Biochemist: The target is a GNAT family acetyltransferase from Streptomyces.

Target sequence: MTPVLHTERLTFRPYRPEDEDVFVALLRDEEVCRWMGQERVPEADLRTLFRAILTDVYPQHRFDVWGLWREEVYVGHAEVKKTGNADGHELITALAPQYWGRGLGTEVVRGLLRHAADNLGRKEAYGMVGADNTASLAMCRRLGFRHVRDVVGDDGTVTRLVVIPTTDPD

Starting binder: MSNLNIILVEKPDGETLAVPPVLDEDDKVLIFVEGKWYDITDDELKDGRKVKDLDDNELRKVIPEVVKKKLGLE

Here is the predicted structure of the unmutated complex.
Amino acid sequence: MTPVLHTERLTFRPYRPEDEDVFVALLRDEEVCRWMGQERVPEADLRTLFRAILTDVYPQHRFDVWGLWREEVYVGHAEVKKTGNADGHELITALAPQYWGRGLGTEVVRGLLRHAADNLGRKEAYGMVGADNTASLAMCRRLGFRHVRDVVGDDGTVTRLVVIPTTDPD
Amino acid sequence: MSNLNIILVEKPDGETLAVPPVLDEDDKVLIFVEGKWYDITDDELKDGRKVKDLDDNELRKVIPEVVKKKLGLE
């Protein structure tokens, strides 16, 4: 079961049924999709996926997935799940655009690293970042991620596989 | 940072399916299609490879093939 986590400013909380609309709105936002490198998913499919998180992902512990809350305000989405790109777990984060530029992305990653270390017993965690996403790459470099290799998609897009120790303090 | 890895698959009738492959904590490879989960870990591809032996980039490429086979659309 995905645990509740806390950072200085945020609560990472497993989604509840009433969170469906905010989840859909975040992940359909054009700037968020561009930042993540994710094709925009039809609304009905996102609602079906959200409900599958509640009915299957959580009960079966398939991976960890949270809404990110600053008190009662929804600010973003996070996941920690196994990746086929390395022997380990990948960190996935998305914040609503009005919360960018406030150090919250860094705070989310650090909270996920603590979770990976303490609850998943992992010494390293991974990220997949578009090679053209200079802001995300800069954040990764500041946090201490190291480049592992490039992954080239069929359409020629380049994604960087990056890695960081879960227990190195800032 | 990282994307959600949700693959859009076009059905023969022109409708689009959103398919997230999942490597779960028990090392099963799963897909969620039209409200149902499929364990595809041991599925064999047309070229003879098995799904469990693919990295994420390779898996993403074959998702349309696997989905169409599960739905009987080939």

Structural biologist: Nothing here is measured; all structures and effects on binding are a model's predictions.

Biochemist: What does L23I do to the binder?

Structural biologist: It comes out ahead in the prediction and becomes the template. On the binder's second strand, leucine rests against the target's K82, while isoleucine also reaches T83. Its branched side chain suits a strand and may fit this loop edge better.

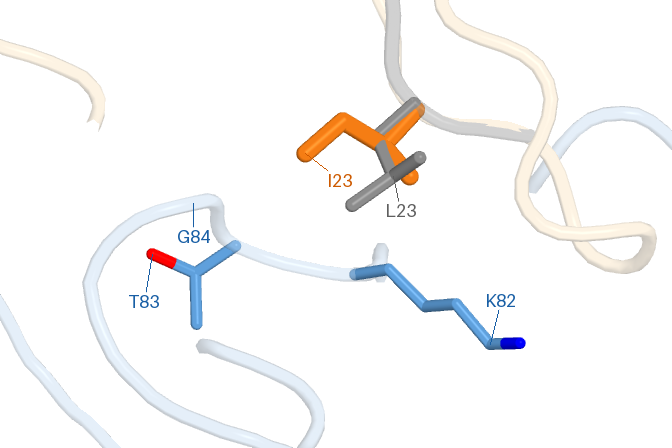
L23I beside target K82, T83 and G84, with the old side chain gray, the new one orange and target residues blue. These views use one predicted model apiece and draw its polar contacts as dashes; the text follows the consensus of the predictions, so the two can differ.

Biochemist: And L4V with I6R?

Structural biologist: That pair is expected to reduce affinity sharply. In the binder's N-terminal loop, L4 packs against target M36 and Q38, whereas the shorter valine only grazes the surface. Arginine keeps I6's contact with target V41 but loses the backbone hydrogen bond to Q38. The segment seems to loosen, though either mutation could be responsible.

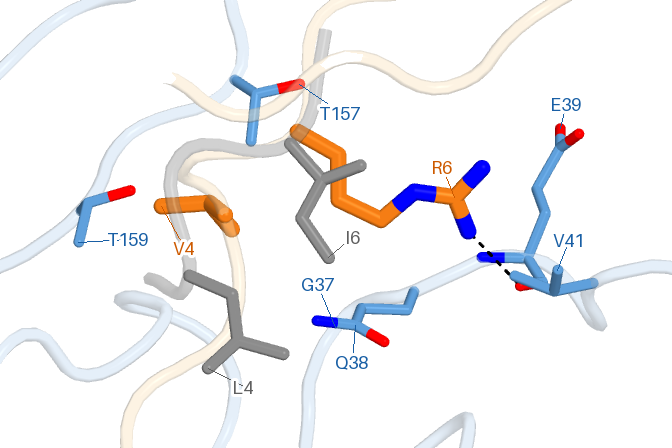
L4V and I6R near target G37, Q38, E39 and V41, with the old binder overlaid on the new pose.

Biochemist: How about D26N?

Structural biologist: The prediction is essentially unchanged, so the template stays. Neither residue at this loop position holds a lasting contact with the target, which may be why removing the charge matters little.

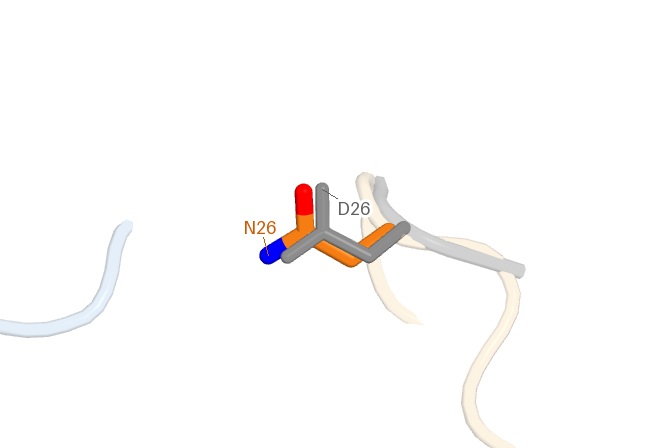
D26N, with no target residue near enough to draw.

Biochemist: What happens with D27H, L30E, F32E and L54F together?

Structural biologist: This mutant comes out far behind in the prediction, with no reliable placement on the target. In the template's third strand, D27 forms a salt bridge with target K82, L30 leans on R62, and F32 covers T48, L49 and A52. Putting a charge against that largely nonpolar patch is plausibly costly, but the mutations can't be separated. Loop residue L54 only brushes target G84.

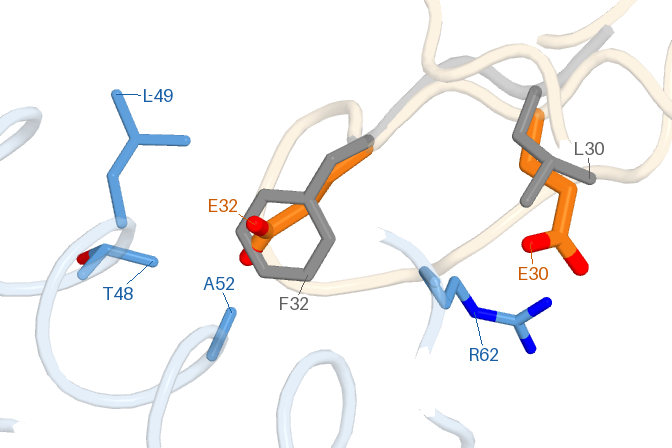
F32E and L30E near target T48, L49, A52 and R62, with the mutant overlaid on the template's pose.

Biochemist: What about D24G?

Structural biologist: Expect reduced affinity. The binder's D24, on the second strand, packs against target R62 and pairs with its positive charge. Glycine hardly reaches it, so the lost salt bridge is a likely cause, perhaps along with a floppier backbone.

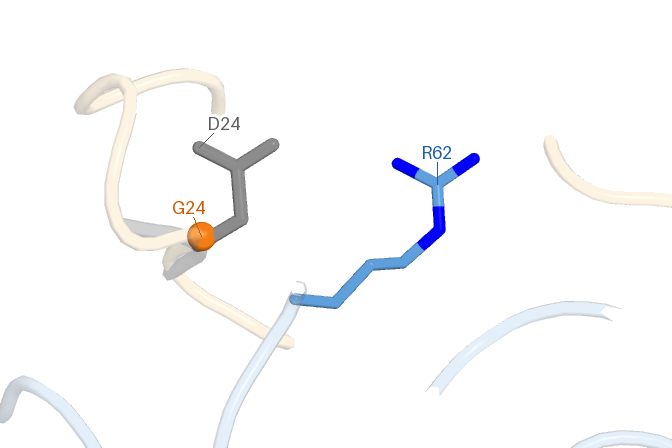
D24G beside target R62.

Biochemist: And the combination of S2M, I6T, L30E and K61G?

Structural biologist: It falls far behind in the prediction, and its pose is uncertain. In the template, S2 hydrogen-bonds to the backbone of target L91 and M128, I6 lies against Q38 and V41, L30 meets R62, and the helix residue K61 forms a salt bridge with D154. With so many sites altered, no single mutation can be blamed.

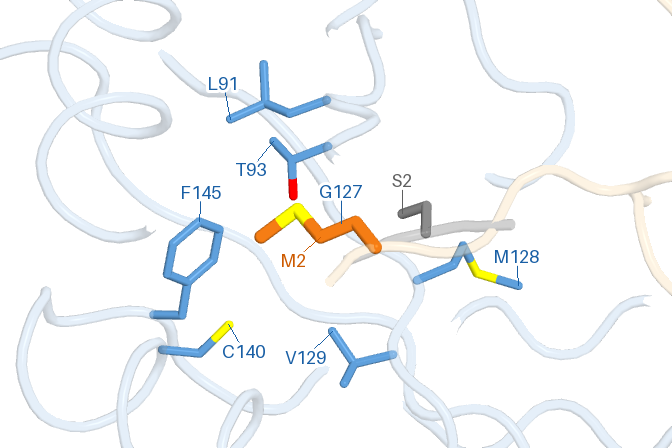
S2M among target residues including L91, T93, M128 and F145.

Biochemist: How does L8F fare?

Structural biologist: It comes out level in the prediction and isn't kept. On the first strand, leucine touches target E39, and phenylalanine adds V41. The ring evidently fits, but the extra contact brings no clear gain.

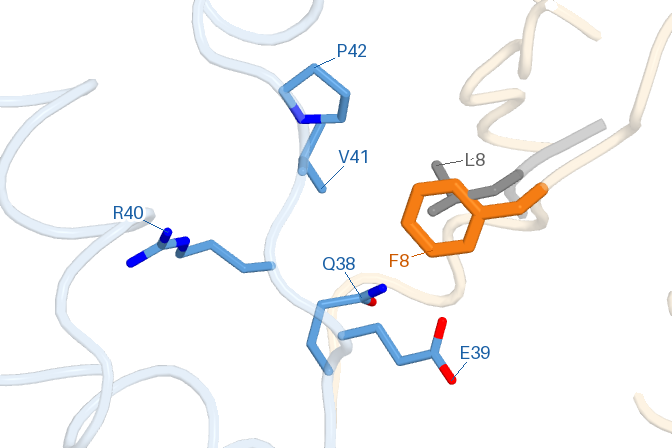
L8F alongside target Q38 through P42.

Biochemist: What about V22L, D24Y, D27E and F32V?

Structural biologist: Together they are expected to reduce affinity. Position 22 loses target F63, position 27 loses K82, and the small valine at 32 leaves the T48, L49 and A52 patch. Tyrosine at 24 gives up R62 for T83 and G84. The binder's E25 picks up a salt bridge to R62, apparently too little compensation.

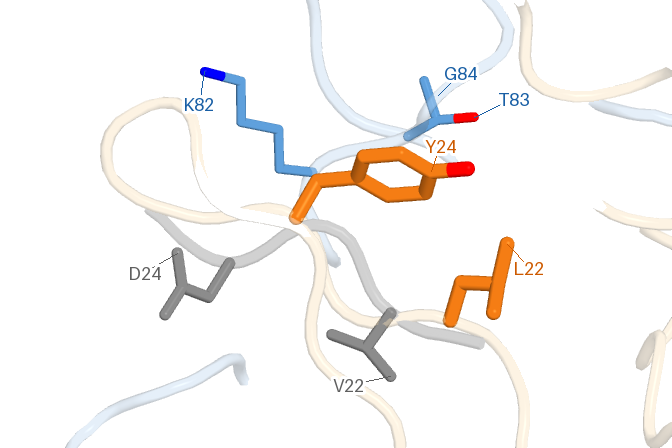
D24Y and V22L near target K82, T83 and G84, with the old binder overlaid on the new pose.

Biochemist: And P21I with N57E?

Structural biologist: This mutant comes out far ahead in the prediction and is the new template. The local contacts don't explain why. Position 21 has no stable target contact either way, and position 57, in the helix, still touches target V151 while bringing a negative charge near D154. Replacing proline might regularize the second strand, and the binder's L4 gains a backbone hydrogen bond to target K81, but neither mutation is tested alone.

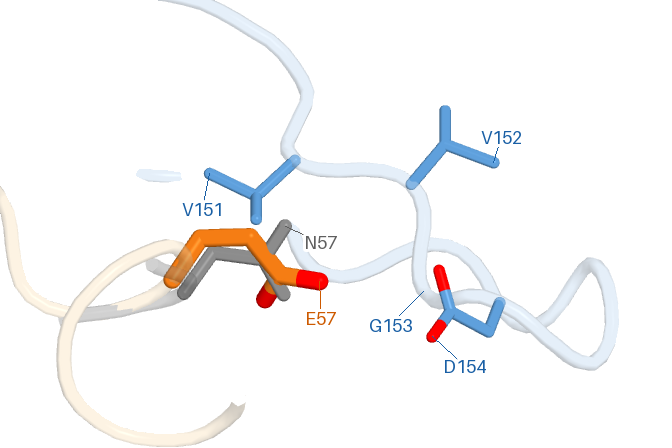
N57E beside target V151 through D154.

Biochemist: What do S2V, L4Y, I6H and D56L do?

Structural biologist: They are expected to reduce affinity greatly, and no trustworthy pose emerges. The template's S2, L4 and I6 fasten its N-terminal stretch to target residues including E90, M36 and Q38. Its helix residue D56 hydrogen-bonds to target T83 and G84, which a leucine side chain cannot do. Disturbing both regions may simply be too much.

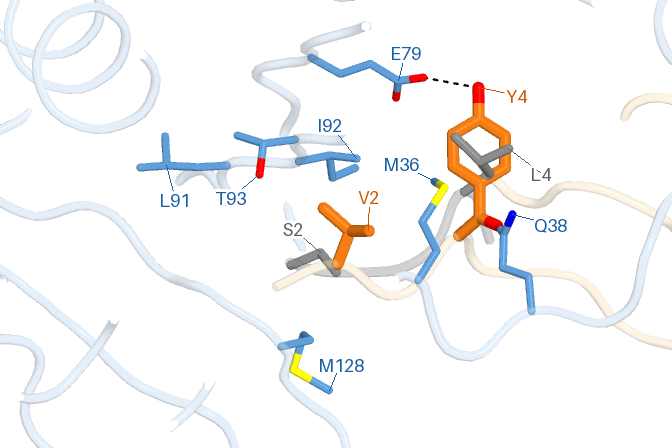
S2V and L4Y among target residues including M36, Q38, L91 and M128.

Biochemist: How about L4F with L30V?

Structural biologist: That mutant lands behind in the prediction. Phenylalanine keeps L4's packing against target L27, M36 and Q38 and adds H77, but the backbone hydrogen bonds to Q38 and K81 disappear. Valine at 30 scarcely reaches target R62. Either loss could outweigh the added contact.

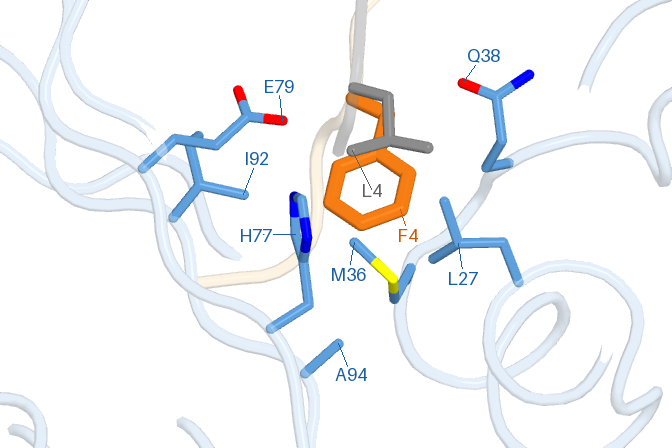
L4F among target residues including L27, M36, Q38 and H77.

Biochemist: And T16R, P20K, I31F and I63M?

Structural biologist: The set is expected to enhance affinity, and it joins the template. On the second strand, T16 only skims target D45, whereas arginine forms a salt bridge with E39. Lysine at 20 keeps proline's contact with target L49, adds F63 and pairs with E79. Positions 31 and 63 of the binder make no persistent target contact before or after. Matching those acidic residues is a plausible explanation, though the credit belongs to the group.

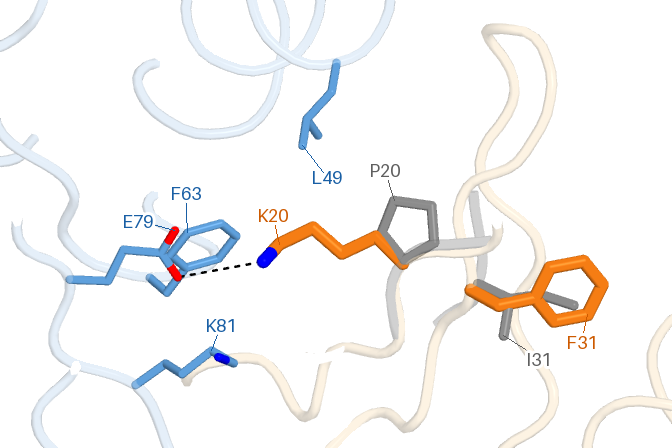
P20K and I31F, with target L49, F63, E79 and K81.

Biochemist: What does D56H do in the binder?

Structural biologist: It comes out behind in the prediction. Histidine still lies against target G84 and N85 and bonds to G84 through its backbone, but the hydrogen bonds to T83 and N85 are gone. Aspartate's fit to this loop seems worth more than relieving its repulsion with target E90.

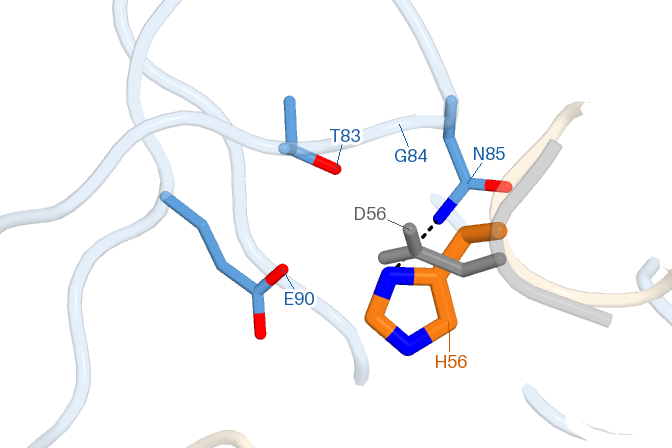
D56H near target T83, G84, N85 and E90.

Biochemist: What about D24P with L30D?

Structural biologist: Reduced affinity is expected. Proline abandons D24's salt bridge to target R62, while aspartate at 30 forms one in place of leucine's packing. The binder's N5 also loses target K81, and K20 loses L49. Moving the charge apparently doesn't replace the original arrangement, though proline may also strain the strand.

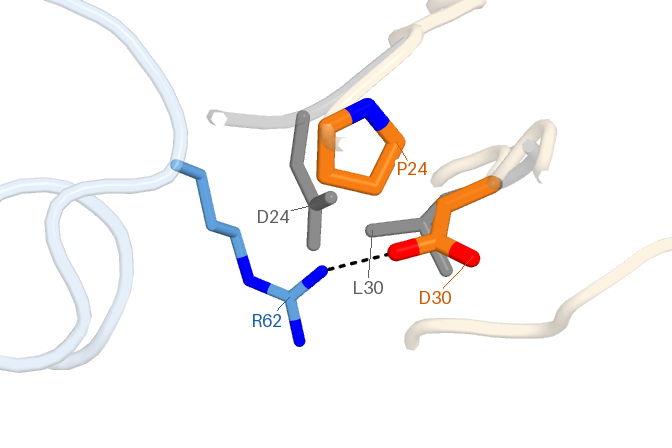
D24P and L30D around target R62.

Biochemist: And S2G with E34Y?

Structural biologist: Predicted affinity stays about the same, so the template stands. Glycine loses serine's hydrogen bonds to target E90 and L91 but keeps the backbone pairing with M128. In a binder loop, E34 grazes target T48, and tyrosine finds no regular partner. Serine's side chain may be dispensable, or new contacts from the binder's N3 to target M36 and G37 may compensate.

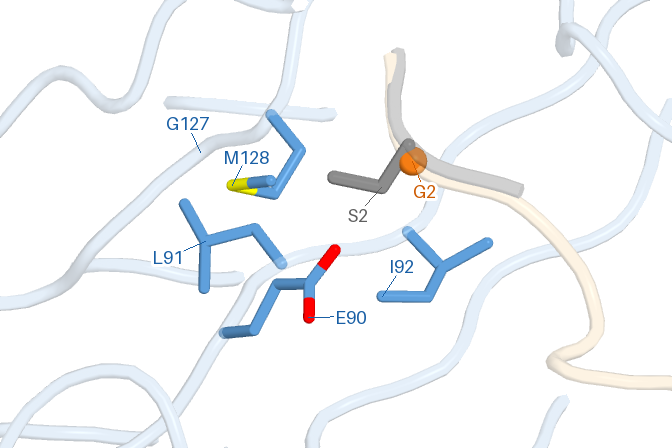
S2G near target E90, L91, I92, G127 and M128.

Biochemist: Which design is best overall?

Structural biologist: The template carrying T16R, P20K, P21I, L23I, I31F, N57E and I63M. It comes out far ahead of the start in the prediction, with a confidently modelled interface.

Final binder: MSNLNIILVEKPDGERLAVKIVIDEDDKVLFFVEGKWYDITDDELKDGRKVKDLDDEELRKVMPEVVKKKLGLE

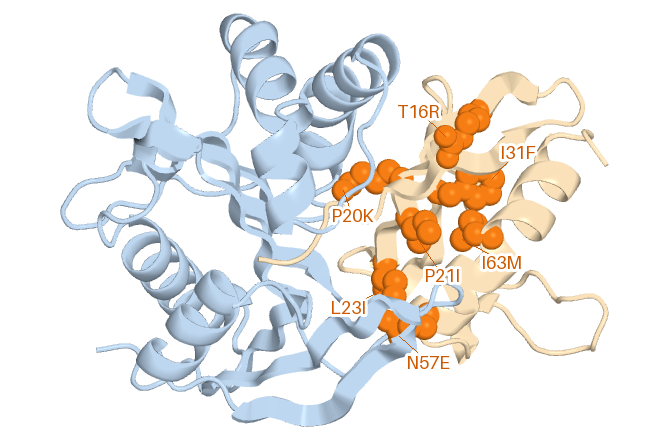
The final complex, with the target pale blue, the binder pale orange and side chains that differ from the start as orange spheres.

Biochemist: So what does this target want from a binder?

Structural biologist: The predictions favor an N-terminal stretch that hydrogen-bonds through its backbone to target T93, M128 and Q38, with a small residue at position 2, leucine at 4 and isoleucine at 6. They favor nonpolar packing by binder V22 on target F63, I23 on K82, L30 on R62 and F32 on the patch around L49.

Charges should complement the target: binder D24 and D27 for R62 and K82, and binder R16, K20 and K61 for E39, E79 and D154. Binder position 56 does best as aspartate, hydrogen-bonding to the T83 loop. Isoleucine at 21 and glutamate at 57 are worth keeping together, though their benefit is unexplained.

Single mutations argue most directly against removing the binder's D24 or D56. Combined mutants also caution against shrinking or charging L30 and F32, or reworking several N-terminal contacts at once.